# Recognizing a helical face of a PTS IIA subunit

A helical surface that mixes methionine, leucine and tyrosine with small polar side chains poses a double problem: a partner must cover the nonpolar patches while satisfying the hydrogen-bonding groups between them. The lactose/cellobiose-specific IIA subunit of the Bacillota phosphotransferase system (PTS) presented such a surface to a 77-residue minibinder, which approached it with two helices and their connecting loop.

Target sequence: MANVEQISQVAMQVITYAGLAKSSYLEALKYYRENDQTAYEQSMSNGDVSFSQAHEAHLQLLQQEMNTQEPQITMLMAHAEDQLMSAETIKTLIQEIILLIESRGK

Starting binder sequence: SEEERKEAIKMHEAYLNVNTQAAKNIVARGPKGNGGAIKELMSRLRSLKAAAEAVPGTPQEVFDQIDYDLKELEKLQ

Modelled complex:
């Protein structure tokens, strides 16, 4: 049975790695604008690695069947959820931005 | 209160453990295409240091680990 400290640390993993994923994805767009295709591809790949780490931690969080009434834990878990969704949204938007740029003849 | 102080230290130690592991992962992968992640993690470590400085009784080991992680990430920039 996972305790409050253990669940908090897993939620912090989601938050941290989602943030790293977002930063890597945003920097990939910068490399794309600079025509550095190698750095672009590597930065997108590194974002995916960080996102996978966040997703794996999130699965651990979901598998921990803890019925807690502690508001601080509930808020931390909600924050972890929105950071994970934010990272996925950022990736999708960056991909759409690149498609838009390419449709206008770059 | 004393209980709030102890809880803050525990929270800072938990965040540090997560950030230290993330730093080790980035160091193992190297800097190529990781500039955004490096900057973000360094920013998080600096924020954690400032938060820990505001809490009396924070173990020196917390600050030592933060400084070490920052130095390792700085080598990659």
């Amino acid at each position: 049975m996972a305790n409050v400290e253990q669940i908090s640390q897993v939620a912090m993993q989601v938050i941290t790695y989602a943030g790293l994923a977002k930063s890597s994805y945003l920097e990939a767009l910068k490399y794309y604008r600079e025509n550095d295709q190698t750095a672009y591809e590597q930065s997108m790949s590194n974002g995916d690695v960080s996102f996978s780490q966040a997703h794996e931690a999130h699965l651990q969080l979901l598998q921990q069947e803890m019925n807690t009434q502690e508001p601080q834990i509930t808020m931390l878990m909600a924050h972890a959820e929105d950071q994970l969704m934010s990272a996925e949204t950022i990736k999708t938007l960056i991909q759409e931005i690149i498609l838009l740029i390419e449709s206008r003849g770059k | 209160s004393e209980e709030e102080r102890k809880e803050a230290i525990k929270m800072h130690e938990a965040y540090l453990n997560v950030n230290t592991q993330a730093a080790k992962n980035i160091v193992a992968r190297g800097p190529k295409g990781n500039g955004g992640a490096i900057k973000e993690l360094m920013s998080r470590l600096r924020s954690l240091k400032a938060a820990a400085e505001a809490v009396p009784g924070t173990p020196q080991e917390v600050f030592d680990q933060i400084d070490y992680d920052l130095k390792e990430l700085e080598k990659l920039q």

All structures and effects on binding were computed predictions, not measurements. Each design was made from, and compared with, the best design so far, and all replacements were in the binder.

## Design 1: N to H at position 17, G to T at position 36

Binder N17 grazed target Q9, and the G36 backbone hydrogen-bonded to target E27. With both replaced, predicted affinity decreased. No reliable binding pose emerged, and neither replacement could be singled out.

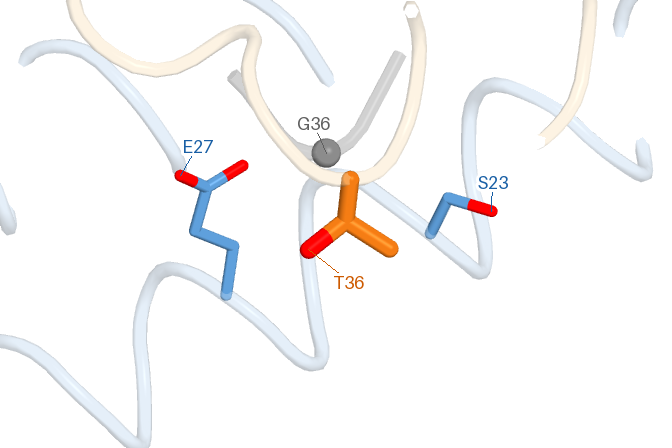
G to T at position 36 near target S23 and E27, with the old residue gray, the new orange and the target blue. Only one of the repeated predictions is pictured each time, with dashes for its possible hydrogen bonds; only those that persist from model to model count as bonds in the text.

## Design 2: Y to Q at position 15

Y15, on the binder's first helix, rested against target M12. Glutamine was far inferior by the score. The complex could not be modelled confidently, perhaps because this version of the interface relied on the ring's broad surface.

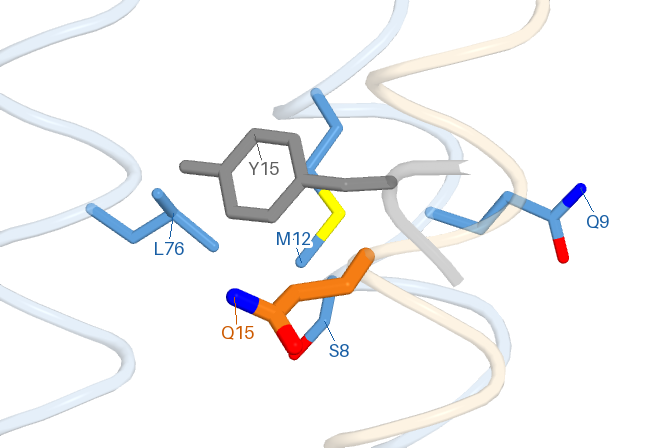
Y to Q at position 15, overlaid on the earlier pose, near target S8, Q9, M12 and L76.

## Design 3: Y to Q at position 15, N to Y at position 19

Binder Y15 covered target M12, while N19, one turn along, only brushed target T16. Predicted affinity increased, and both replacements were carried forward. Q15 retained the M12 contact and Y19 packed against T16. Since Q15 alone had fared poorly, the new ring probably compensated for the lost one.

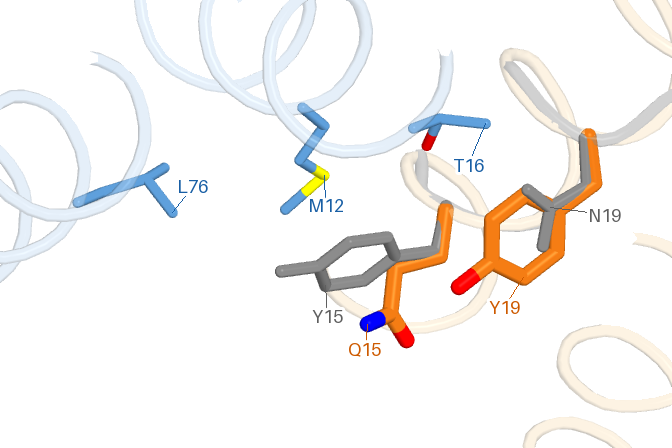
Y to Q at position 15 and N to Y at position 19, with target M12, T16 and L76.

## Design 4: L to F at position 41

On the binder's second helix, L41 scarcely reached target L20. Phenylalanine proved inferior by the score. It packed against L20, as did binder I26, but binder Q15 left target M12 and the loop lost hydrogen bonds to target N46. The rearrangement apparently cost more than it gained.

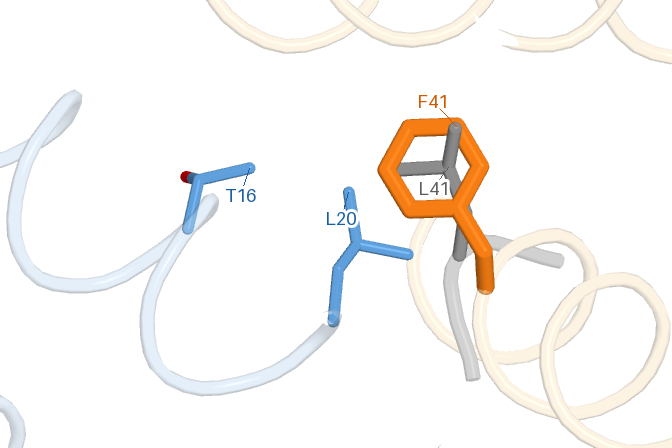
L to F at position 41, with target T16 and L20.

## Design 5: G to R at position 35

G35 began the binder's second helix, its backbone hydrogen-bonded to target E27. Arginine decreased predicted affinity. It merely skimmed target E27 and Y31, suggesting that a nearby positive charge was no substitute for the backbone bond.

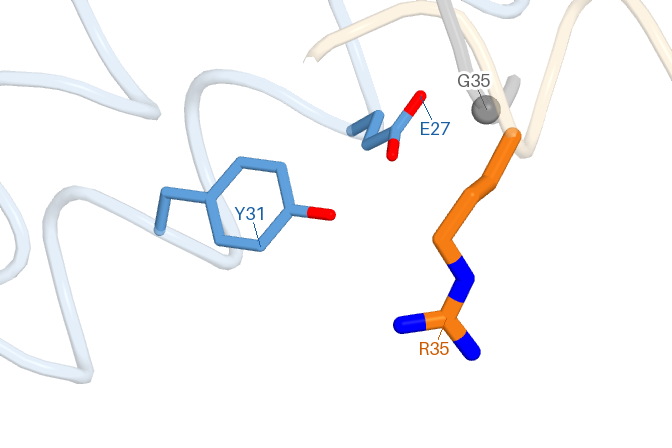
G to R at position 35, with target E27 and Y31.

## Design 6: A to L at position 37

The methyl group of binder A37 sat against target L20. With leucine, predicted affinity decreased sharply. No dependable pose remained, plausibly because the larger side chain did not fit between the helices.

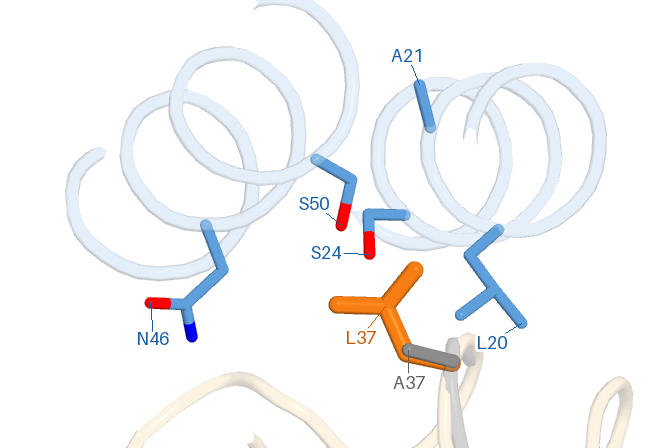
A to L at position 37, overlaid on the earlier pose, near target L20, A21 and S24.

## Design 7: Q to R at position 15, N to T at position 34

Binder Q15 contacted target M12, and loop residue N34 both packed against and hydrogen-bonded to target N46. The pair of replacements was far inferior by the score. R15 still met M12, but binder A14 no longer did, and T34 hardly reached N46. Although binder R29 gained a hydrogen bond to N46, losing the loop's amide may have contributed.

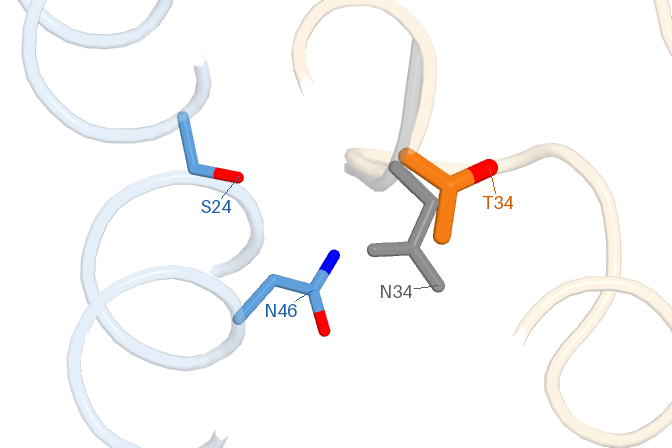
N to T at position 34, with target S24 and N46.

## Design 8: A to L at position 37, L to E at position 41

Binder A37 lay against target L20, which L41 touched only lightly. A large decrease in predicted affinity followed, and the binder could not be placed with confidence. L37 alone had done the same, so the glutamate's effect remained unknown.

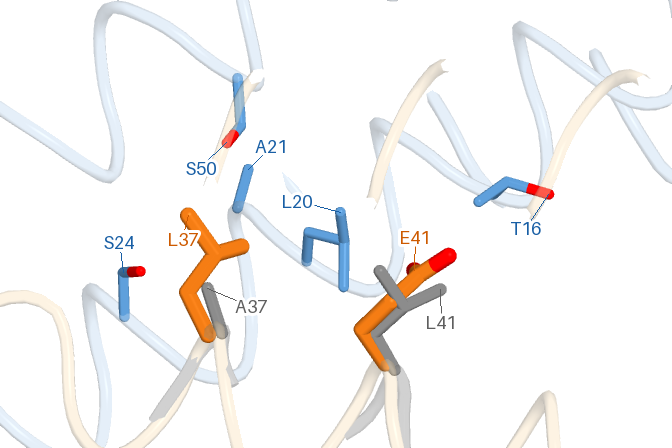
A to L at position 37 and L to E at position 41, overlaid on the earlier pose, near target T16, L20 and S24.

## Design 9: R to K at position 29, E to M at position 40

Binder R29 leaned on target V49, while E40 lay across target L20 and S23, hydrogen-bonding to the serine. This design was far inferior by the score and had no trustworthy pose. Loss of the carboxylate, the guanidinium group or both could have been responsible.

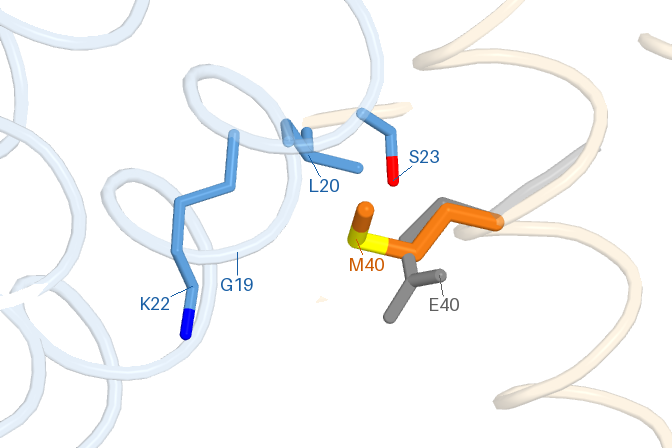
E to M at position 40, overlaid on the earlier pose, near target G19, L20, K22 and S23.

## Design 10: A to G at position 22, G to N at position 33

Binder A22 touched target Y17, and the G33 backbone hydrogen-bonded to target S43 and N46. Predicted affinity decreased greatly, leaving the pose uncertain. Glycine may have loosened the helix, or asparagine may have distorted the loop.

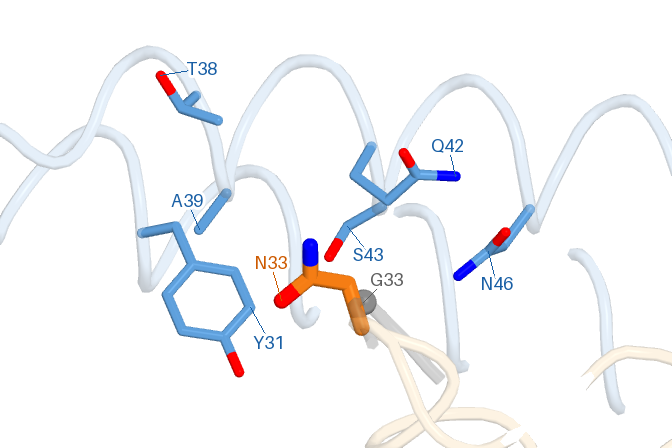
G to N at position 33, with target residues including Y31, S43 and N46.

## Design 11: K to F at position 32

In the binder's loop, K32 lay against target Q42 and made a backbone hydrogen bond to target N46. Phenylalanine was far superior by the score and was kept. It preserved both contacts and also covered target T38 and A39, probably burying more surface than the flexible lysine had. Elsewhere, binder V18 reached target Q9, and binder N34 lost its hydrogen bond to N46.

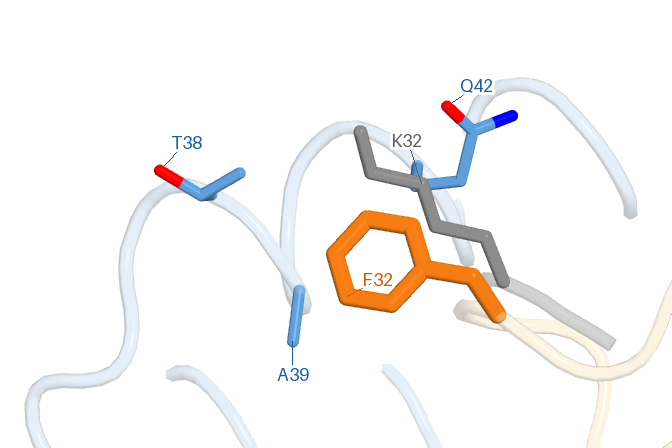
K to F at position 32, with target T38, A39 and Q42.

## Design 12: A to S at position 37

Binder A37 made a nonpolar contact with target L20. Serine decreased predicted affinity steeply, and no convincing pose was found. Together with the leucine result, this suggested a tight space that suited neither bulk nor a buried hydroxyl.

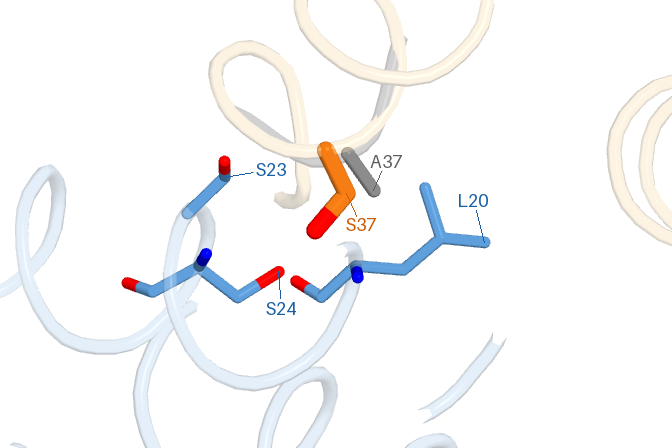
A to S at position 37, overlaid on the earlier pose, near target L20, S23 and S24.

## Design 13: A to L at position 22, N to K at position 34

Binder A22 and N34 rested on target Y17 and N46, respectively. The result was far inferior by the score, with no settled pose. Crowding at either site was plausible, but the two effects could not be separated.

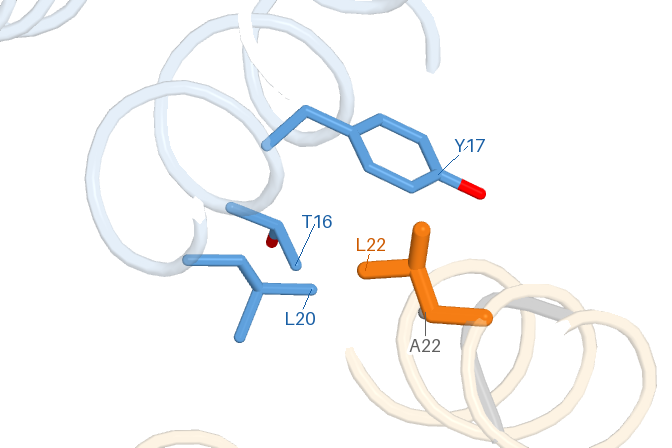
A to L at position 22, overlaid on the earlier pose, near target T16, Y17 and L20.

## Design 14: N to S at position 17, I to F at position 26

Binder N17 and I26 made only glancing contact with target Q9 and L20, respectively. Predicted affinity decreased sharply, and the binder's placement became unreliable. Such slight contacts did not explain so large a loss.

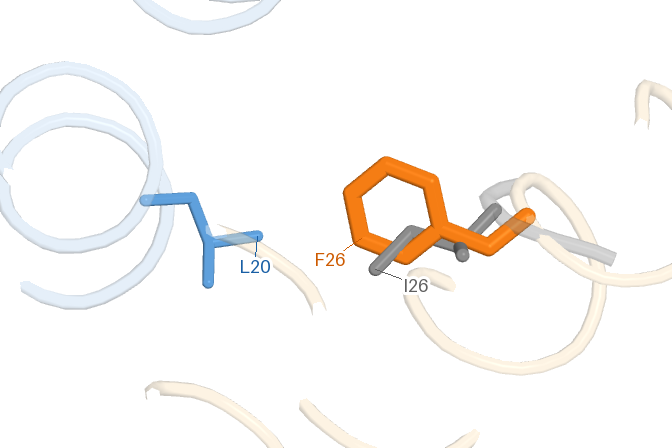
I to F at position 26, overlaid on the earlier pose, near target L20.

## Design 15: N to Y at position 34

Binder N34 sat against target N46. By the score, tyrosine was far inferior. It still met N46, and only binder V18's contact with target Q9 disappeared. The contacts offered little explanation, though the compact amide may have better supported the loop's shape.

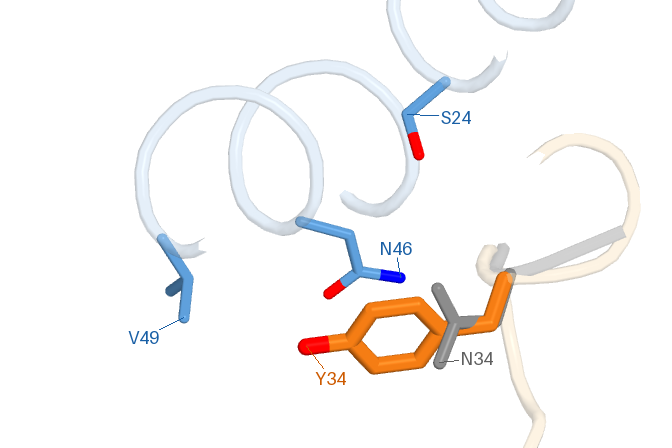
N to Y at position 34, with target S24, N46 and V49.

## Design 16: N to P at position 25

N25, on the binder's first helix, hydrogen-bonded to target Y17. Predicted affinity decreased with proline, which made no lasting target contact. The missing bond and proline's tendency to disrupt helices probably outweighed gains elsewhere, including a restored hydrogen bond from binder N34 to target N46.

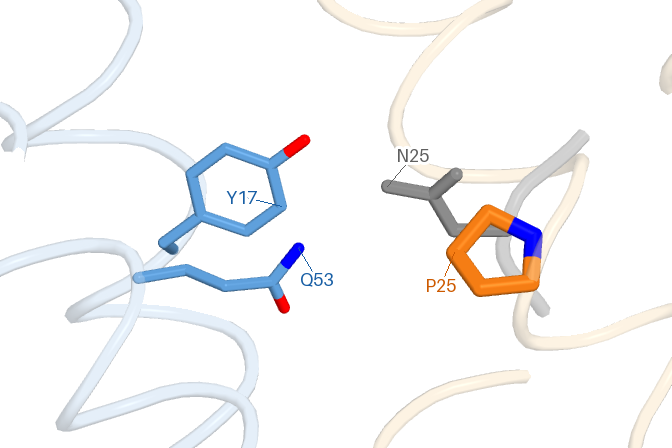
N to P at position 25, with target Y17 and Q53.

## Design 17: Y to N at position 19

Binder Y19 packed against target T16. Restoring asparagine increased predicted affinity, and the replacement was retained. N19 only grazed T16, but binder R44 now lay against it. The ring that had helped in design 3 was apparently dispensable once F32 was present.

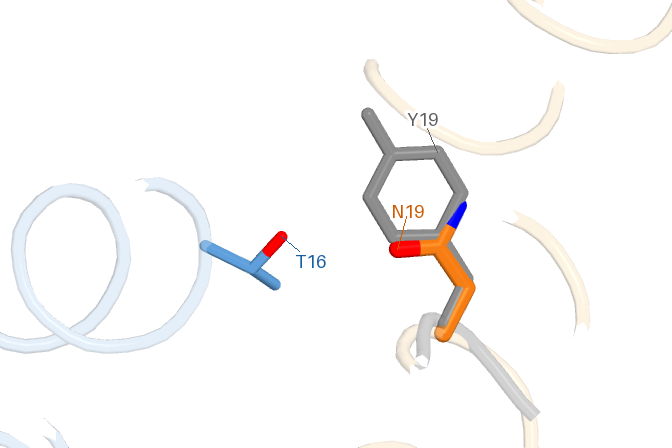
Y to N at position 19, with target T16.

## The resulting binder and the demands of the site

Design 17 was the best overall, far superior to the start by the score. It carried two net replacements, Y to Q at position 15 and K to F at position 32.

Final binder sequence: SEEERKEAIKMHEAQLNVNTQAAKNIVARGPFGNGGAIKELMSRLRSLKAAAEAVPGTPQEVFDQIDYDLKELEKLQ

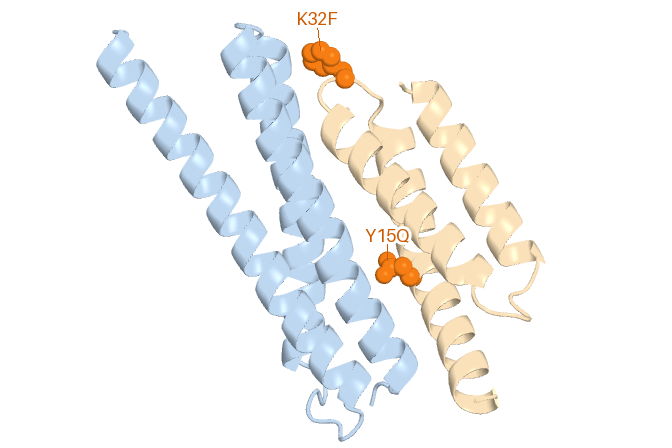
The final complex, with the target pale blue, the binder pale orange and the changed side chains, Q15 and F32, as orange spheres.

The predictions favored an aromatic ring at binder position 32, spread over target T38, A39 and Q42. Beside it they favored compact residues: G33 and N34 hydrogen-bonding around target N46, and G35 and G36 near target E27.

On the binder's first helix, M11, A14 and V18 supplied nonpolar packing around target M12, A22 and N25 met target Y17, and R29 reached target N46 and V49. Binder Q15 touched M12 and hydrogen-bonded to target T16, but scored well only alongside Y19 or F32. On the second helix, E40 engaged target L20 and S23, and R44 covered T16. Several of these residues were never varied alone, so their requirements remained less certain.

The predictions disfavored bulk or a hydroxyl in place of binder A37, aromatic rings at positions 34 and 41, arginine at 35 and proline at 25. Overall, they favored small residues where the two proteins approached closely, with added nonpolar surface on the loop at position 32.